Mutating a nanobody against a recombinase domain

The target was a resolvase/invertase-type recombinase catalytic domain-containing protein from Anaerolineae.

Target sequence: MDTKPLTSHEPARYRLLLQGRLSADWNDWLTDFVVAYEGEGQLVVTTITGTVRDQAGLFGLLSYVRDLGVPLIAVEWIN

Starting nanobody, numbered sequentially along the chain: EVQLVESGGGVVQPGGSLRLSCVASRITFSLNAVAWYRQTPGNQRDWLATITSEDITKYADSVKGRFTVSRDNAKNTVYLQMNSLRPEDTALYYCRDFRYGYWGQGTLVTVSS

Predicted starting complex, target first:
């Protein structure tokens, strides 16, 4: 198993889990990410998966997601 | 009811500059991500730039280095500063609120020699 330590200045793949469904979209911040939905009704969750350029890119994505007004459940580094 | 109103569009020569404004009523931009889009005849709306409530910005490659998005929370306004304008920047420009998904009516920018 070749697990590398996470570094601040290299690309890293993340998965975000949000409570609820995102609004209908146009091309925006998430164009380079995979957005998927699981579950139904009030139990639906949104998964956002993709690569950020560095840790600053991660916090930019989190700032954007916070402003969507959908609760954040989890942030997971995918090595 | 919520309204987003764009303004500042007009006719400008190539190489010129314009500043667009997006003013919101009944929502507070200081808590929302806001984006700019444009639409040319016969095409879908293209995303240009987004600013978060923490002033973190992202730009489409086509406008990076020429356009700057900013906000003035005291005026509940988001701006798009457009420099080095080209004829292909001619379009109807819209702002969009991402928390609630509202769009403005658009402001026309024409870049012609």

All structures and effects on binding described here were predicted by computer, not measured in a laboratory.

1. The first mutant carried Arg99Asn in CDR3, where the arginine had only grazed target Arg66, Asp67, Leu68 and Gly69. As a result of the mutation, predicted affinity held, and the starting design was retained. Asparagine still brushed the last three, and binder Lys58 gained a salt bridge to target Asp32. Position 99 seemed too peripheral for its charge to matter.

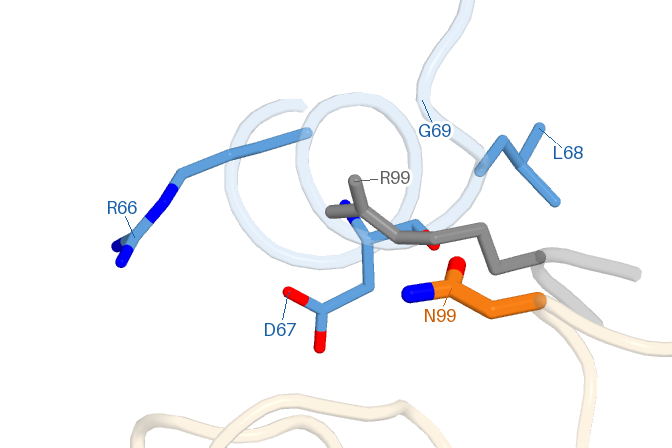
Arg99Asn near target Arg66 to Gly69, with the old side chain gray, the new one orange and target residues blue. Each close-up shows one of several predicted models, with close polar atoms joined by dashes; the text goes by what most predictions agree on, which may be fewer bonds.

2. Lys58Arg altered a CDR2 lysine that lay against target Trp29 and hydrogen-bonded to its backbone. After the mutation, predicted affinity was lower. The mutant could not be placed reliably on the target. Since the charge was preserved, lysine's slimmer tip may have mattered.

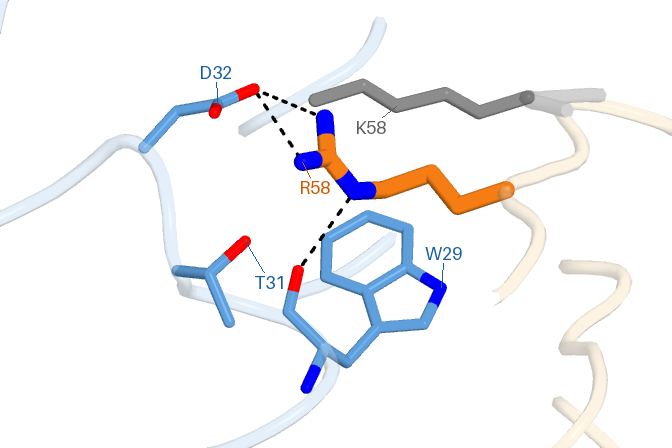
Lys58Arg with target Trp29, Thr31 and Asp32.

3. Ile56Arg replaced a CDR2 side chain resting on target Trp29 and Gly60. It probably impaired binding, according to the prediction. No dependable binding geometry emerged; a charged group presumably suited this largely nonpolar patch poorly.

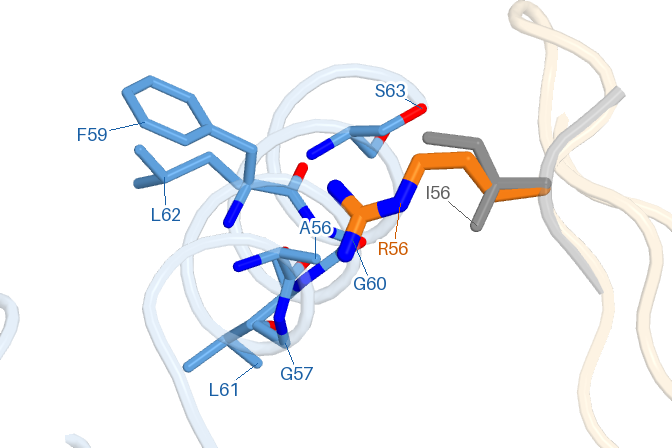
Ile56Arg overlaid on the earlier pose, near target Phe59, Gly60 and Ser63.

4. Ala33Pro changed a CDR1 alanine that touched target Tyr64 and Asp67 and made a backbone hydrogen bond to the latter. Computed affinity decreased as a result, and the complex was uncertain. Proline lacks an amide hydrogen and restricts the backbone, either of which could have disrupted that bond.

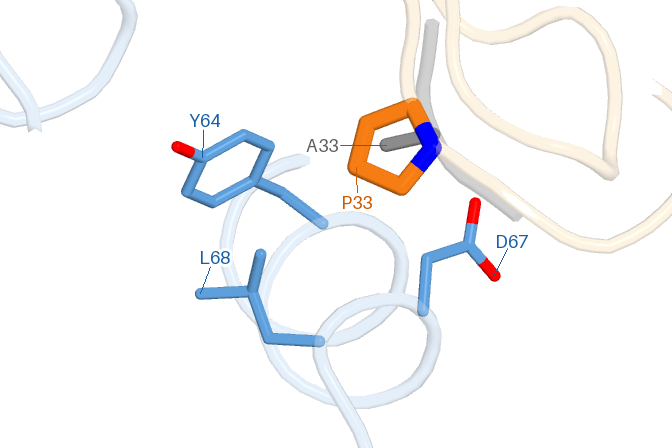
Ala33Pro with target Tyr64, Asp67 and Leu68.

5. Phe98Met exchanged a CDR3 ring that sat against target Asp28, Tyr64 and Leu68. Afterwards, predicted affinity was much higher, and this mutant became the best design so far. Methionine kept Asp28 and Tyr64 but gave up Leu68. The contacts alone did not explain the gain, though a flexible chain may have fitted more easily than a rigid ring.

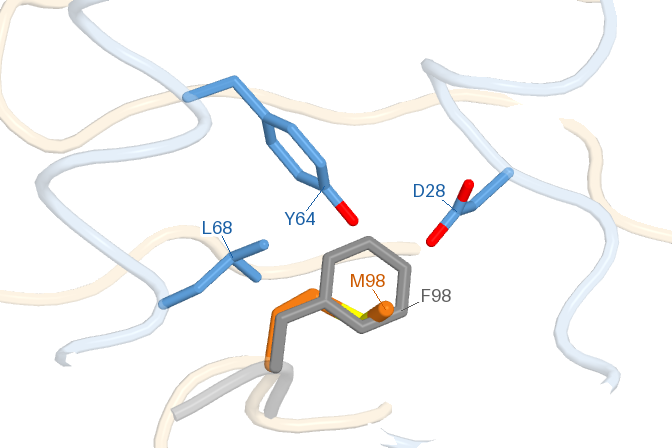
Phe98Met with target Asp28, Tyr64 and Leu68.

6. Ile56Leu/Arg99Ser was made on the Met98 design, where Ile56 met target Trp29 and Gly60, and Arg99 met target Gly69. The pair was predicted to impair binding severely, leaving no trustworthy pose. Because position 99 had tolerated asparagine, leucine's different branching was the likelier cause, although neither mutation was isolated.

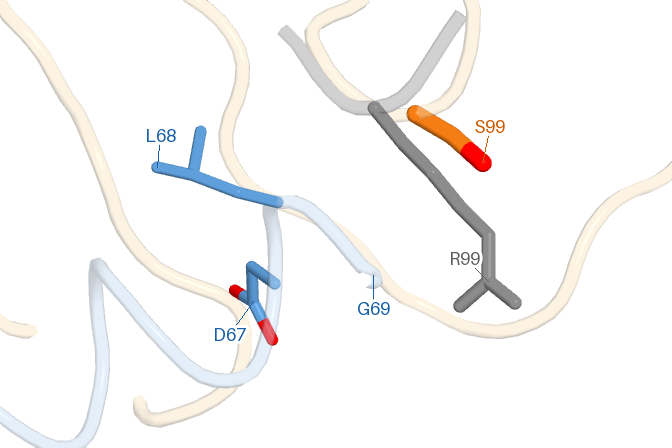
Arg99Ser overlaid on the earlier pose, near target Asp67, Leu68 and Gly69.

7. Thr52Ile/Glu54Asp changed two CDR2 residues that hydrogen-bonded to target Ser63; the threonine also contacted target Trp29 and Tyr64. As a result, modelled affinity fell sharply. Isoleucine touched the same residues without the hydrogen bond, and aspartate paired with target Arg66. The pose shifted, however, separating binder Ala33 from target Asp67 and binder Ile56 from target Gly60. The bulkier isoleucine may have wedged the surfaces apart.

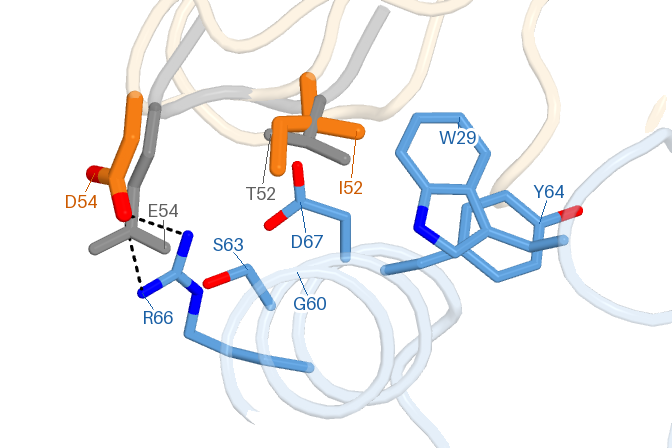
Thr52Ile/Glu54Asp with target Trp29, Ser63, Tyr64 and Arg66.

8. Glu54Asp/Ile56Phe replaced the glutamate bonded to target Ser63 and the isoleucine lying on target Trp29 and Gly60. After these mutations, predicted affinity was higher, and both joined Met98 in the best design so far. Asp54 kept the Ser63 bond and formed a salt bridge with target Arg66, despite approaching the like charge of target Asp67. Phe56 covered target Phe59, Gly60 and Ser63, while binder Thr52 lost its hydrogen bond. Glycine leaves a helix surface open, which plausibly suited a flat ring, but the credit belonged to the pair.

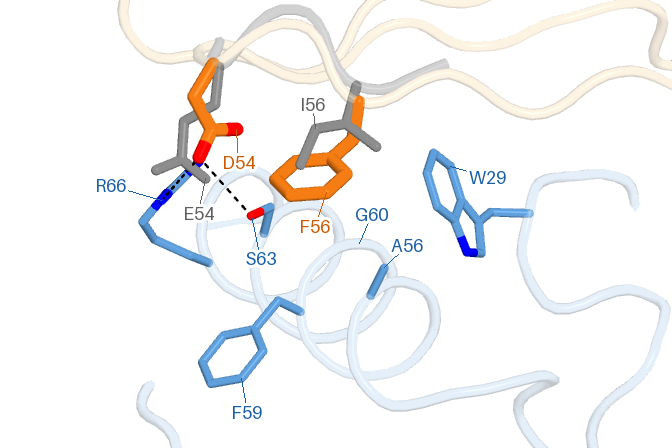
Glu54Asp/Ile56Phe with target Phe59, Gly60, Ser63 and Arg66.

9. Leu31Pro/Asn32Arg altered two CDR1 residues that scarcely reached target Asp67. It probably made no difference to predicted binding and was not kept. Both replacements stayed at the margin, apparently contributing as little as the originals.

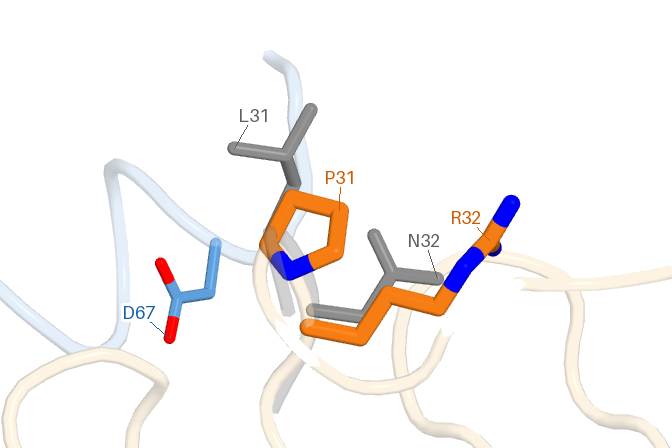
Leu31Pro/Asn32Arg near target Asp67.

10. Ser53Tyr/Phe56Ile removed a CDR2 serine hydrogen-bonded to target Arg66 and Asp67, along with the ring over target Phe59, Gly60 and Ser63. Predicted affinity dropped steeply as a result, and no convincing complex formed. Isoleucine had been workable at 56 earlier, so suspicion fell mainly on tyrosine crowding the serine's polar site.

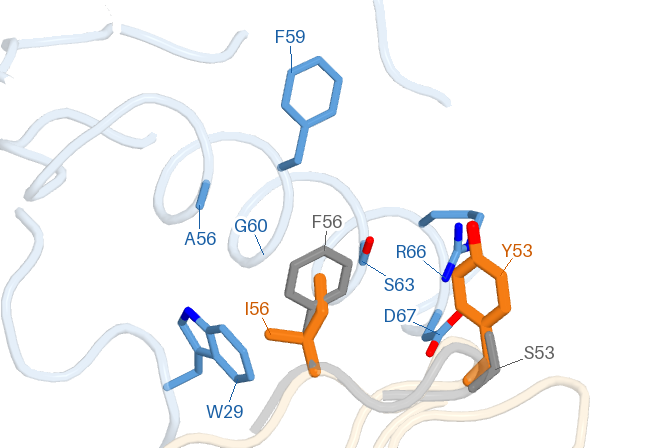
Ser53Tyr/Phe56Ile overlaid on the earlier pose, near target Gly60, Ser63, Arg66 and Asp67.

11. Leu31Asn/Phe56Tyr changed the leucine skimming target Asp67 and the ring on target Phe59, Gly60 and Ser63. Afterwards, computed affinity was about the same, and neither mutation was adopted. Both new residues reproduced the old contacts, suggesting that the ring at 56 mattered and an added hydroxyl did not.

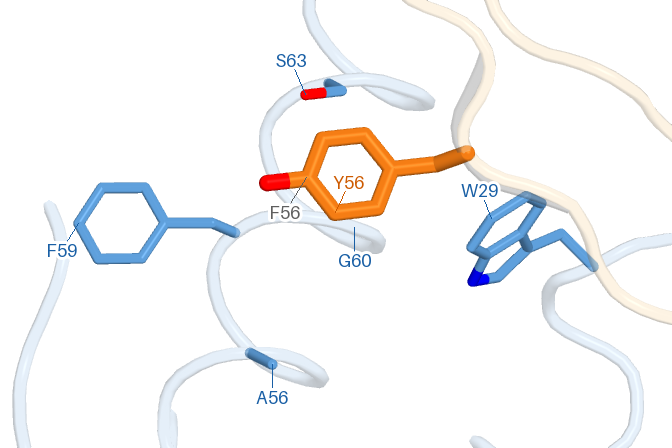
Phe56Tyr with target Phe59, Gly60 and Ser63.

12. Ala33Tyr/Thr52Ser replaced the alanine against target Tyr64 and Asp67 and the threonine against target Trp29, Ser63 and Tyr64. The prediction was that it greatly impaired binding. The nanobody found no reliable position. Tyrosine was probably too large for the alanine's space, though losing threonine's methyl group could also have hurt.

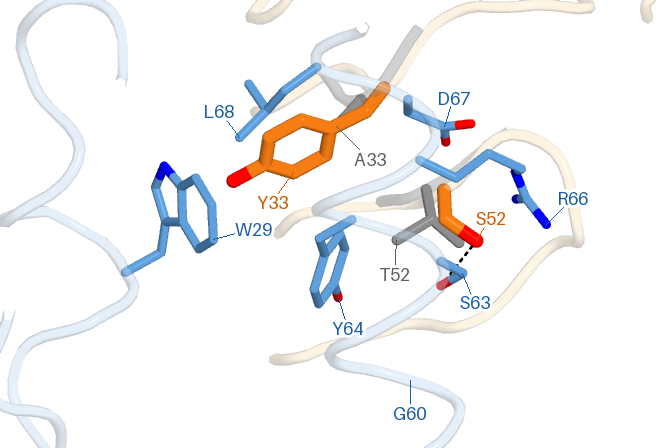
Ala33Tyr/Thr52Ser with target Trp29, Ser63, Tyr64 and Asp67.

13. Lys58Trp replaced a lysine that, in the best design so far, lay on target Trp29, bonded to its backbone and formed a salt bridge with target Asp32. As a result, predicted affinity decreased. Tryptophan contacted target Trp29 and Gly60 but made neither polar bond. Binder Tyr37 gained a hydrogen bond to target Asp28, while binder Thr52 left Trp29. The new contacts apparently could not replace lysine's amino group.

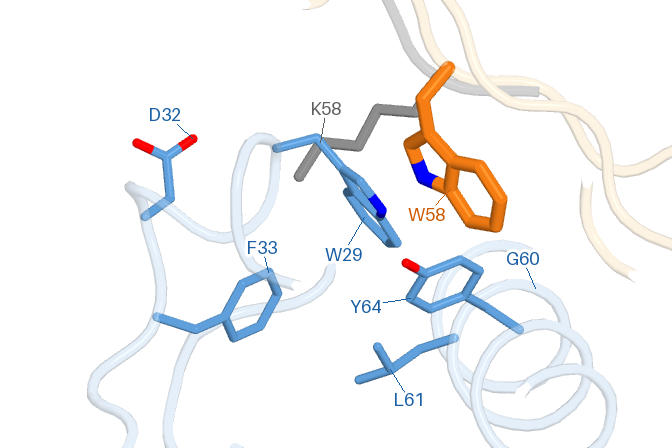
Lys58Trp with target Trp29, Asp32 and Gly60.

14. Leu31Lys/Thr50Glu changed the marginal leucine near target Asp67 and a CDR2 threonine nestled against target Trp29 and Tyr64. After these mutations, modelled affinity was far lower, with no credible pose. Position 31 had accepted other residues, so the likelier problem was burying a carboxylate against aromatic rings, near acidic target Asp28.

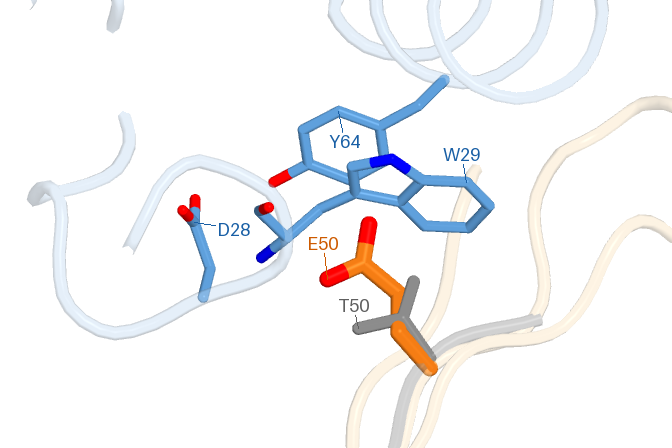
Thr50Glu overlaid on the earlier pose, near target Asp28, Trp29 and Tyr64.

15. Asn32Arg, made alone, replaced the asparagine that just reached target Asp67. It was predicted to make no real difference to binding and was dropped. Arginine formed no salt bridge with Asp67, and a new backbone hydrogen bond from binder Trp47 to target Asn27 brought no evident benefit.

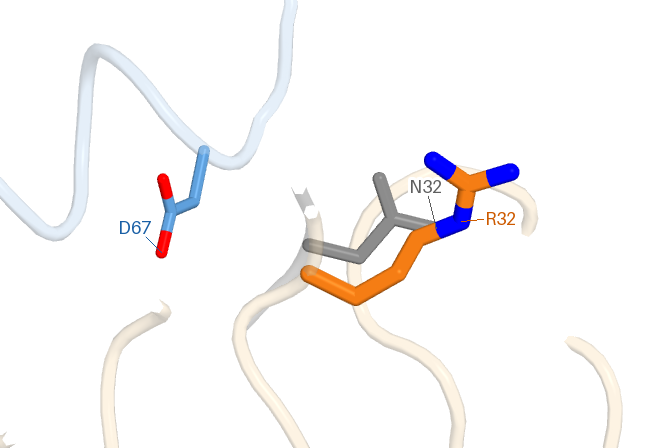
Asn32Arg near target Asp67.

16. Asn32Arg/Tyr100Leu combined that mutation beside target Asp67 with one at a CDR3 tyrosine lacking any persistent target contact. Predicted affinity held, and the best design so far stood. Arginine again only grazed Asp67, and leucine made no lasting contact, so both positions seemed to lie outside the working interface.

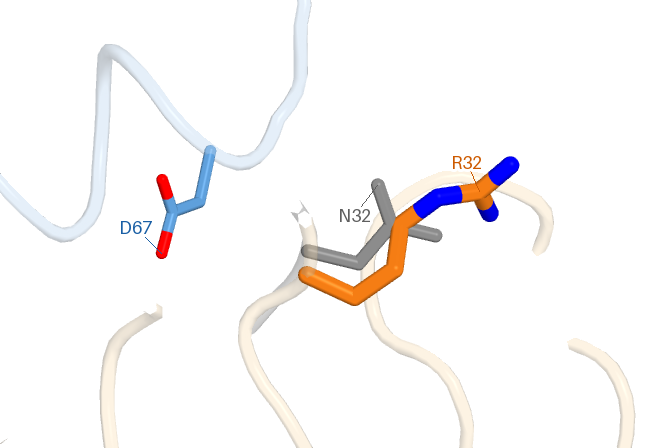
Asn32Arg near target Asp67 in the double mutant.

17. Phe56Asn/Met98Arg replaced the ring on target Phe59, Gly60 and Ser63 and the methionine on target Asp28 and Tyr64. Afterwards, computed affinity was much lower. No well-defined complex remained. Two hydrophobic contacts had been made polar at once, and either change could have been responsible.

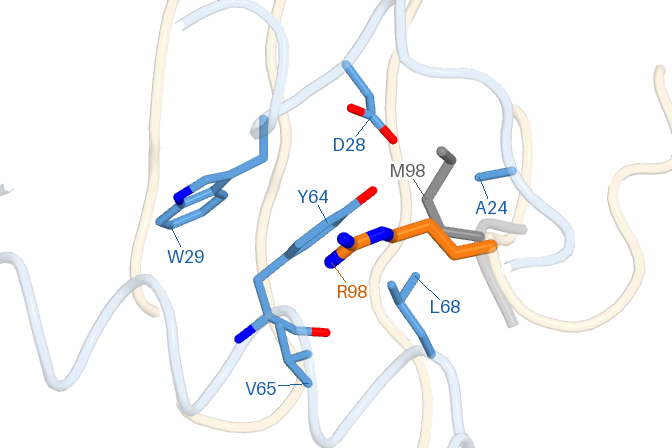
Met98Arg overlaid on the earlier pose, near target Asp28, Trp29, Tyr64 and Leu68.

18. Leu31His/Lys58Met changed the leucine bordering target Asp67 and the lysine bonded to target Trp29 and Asp32. It probably impaired binding greatly, by the prediction. Histidine stayed peripheral, while methionine touched Trp29 without either polar bond. Binder Thr50 and Thr52 lost Trp29, and binder Ala33 lost its bond to Asp67. This suggested that lysine's amino group helped to seat the whole interface, although the mutation was not tested alone.

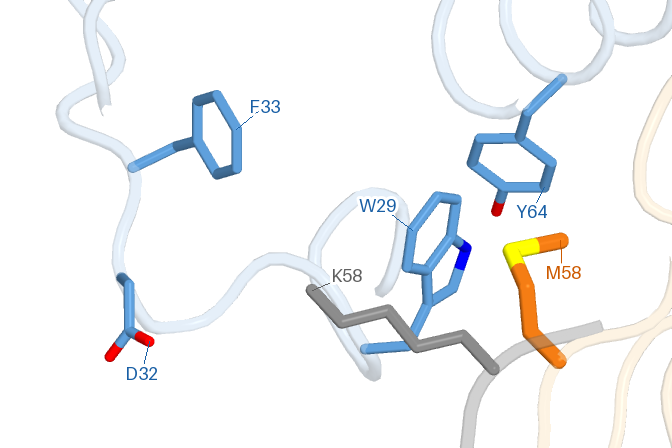
Lys58Met with target Trp29, Asp32 and Tyr64.

19. Phe56Leu replaced only the ring covering target Phe59, Gly60 and Ser63. As a result, predicted affinity decreased. Leucine merely brushed those residues and target Trp29. Binder Arg96 gained contact with target Ala24, but the bonds from binder Ala33 to target Asp67 and from binder Lys58 to target Asp32 disappeared. Leucine apparently covered the helix too poorly to steady the pose.

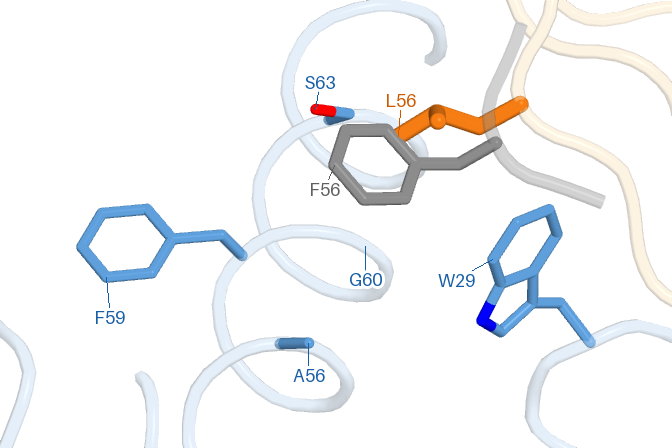
Phe56Leu with target Trp29, Phe59, Gly60 and Ser63.

The best design overall was mutant 8, carrying Glu54Asp/Ile56Phe/Phe98Met. It had a confidently modelled interface and was predicted to bind far better than the starting nanobody.

Final sequence: EVQLVESGGGVVQPGGSLRLSCVASRITFSLNAVAWYRQTPGNQRDWLATITSDDFTKYADSVKGRFTVSRDNAKNTVYLQMNSLRPEDTALYYCRDMRYGYWGQGTLVTVSS

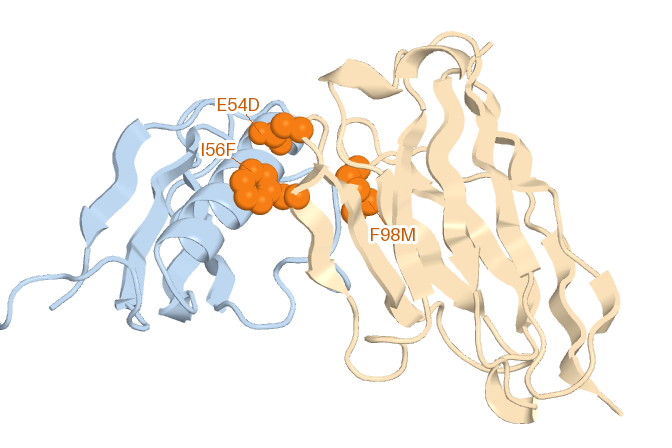
The final complex, with the target pale blue, the nanobody pale orange and the mutated side chains as orange spheres.

The predictions favored a binder that gripped both the target helix from Phe59 to Leu68 and the loop around Trp29. Close against them, it needed compact residues: Ala33 on target Tyr64 and Asp67, Thr50 and Thr52 on target Trp29 and Tyr64, and Ser53 bonding to target Arg66 and Asp67. Hydrophobic cover came best from phenylalanine or tyrosine at binder position 56, over target Gly60, and methionine at 98, against target Tyr64.

Complementary charges completed the interface, with binder Asp54 facing target Arg66 and binder Lys58 facing target Asp32. Binder Arg96, paired with target Asp25, and Trp47, on target Asn27 and Asp28, were never varied. Binder positions 31, 32, 99 and 100 offered little to gain. The predictions argued against replacing Lys58, even with arginine, and against proline at 33 or leucine or arginine at 56. On the weaker evidence of double mutants, they also disfavored bulk at 33, 52 or 53 and charge at 50 or 98.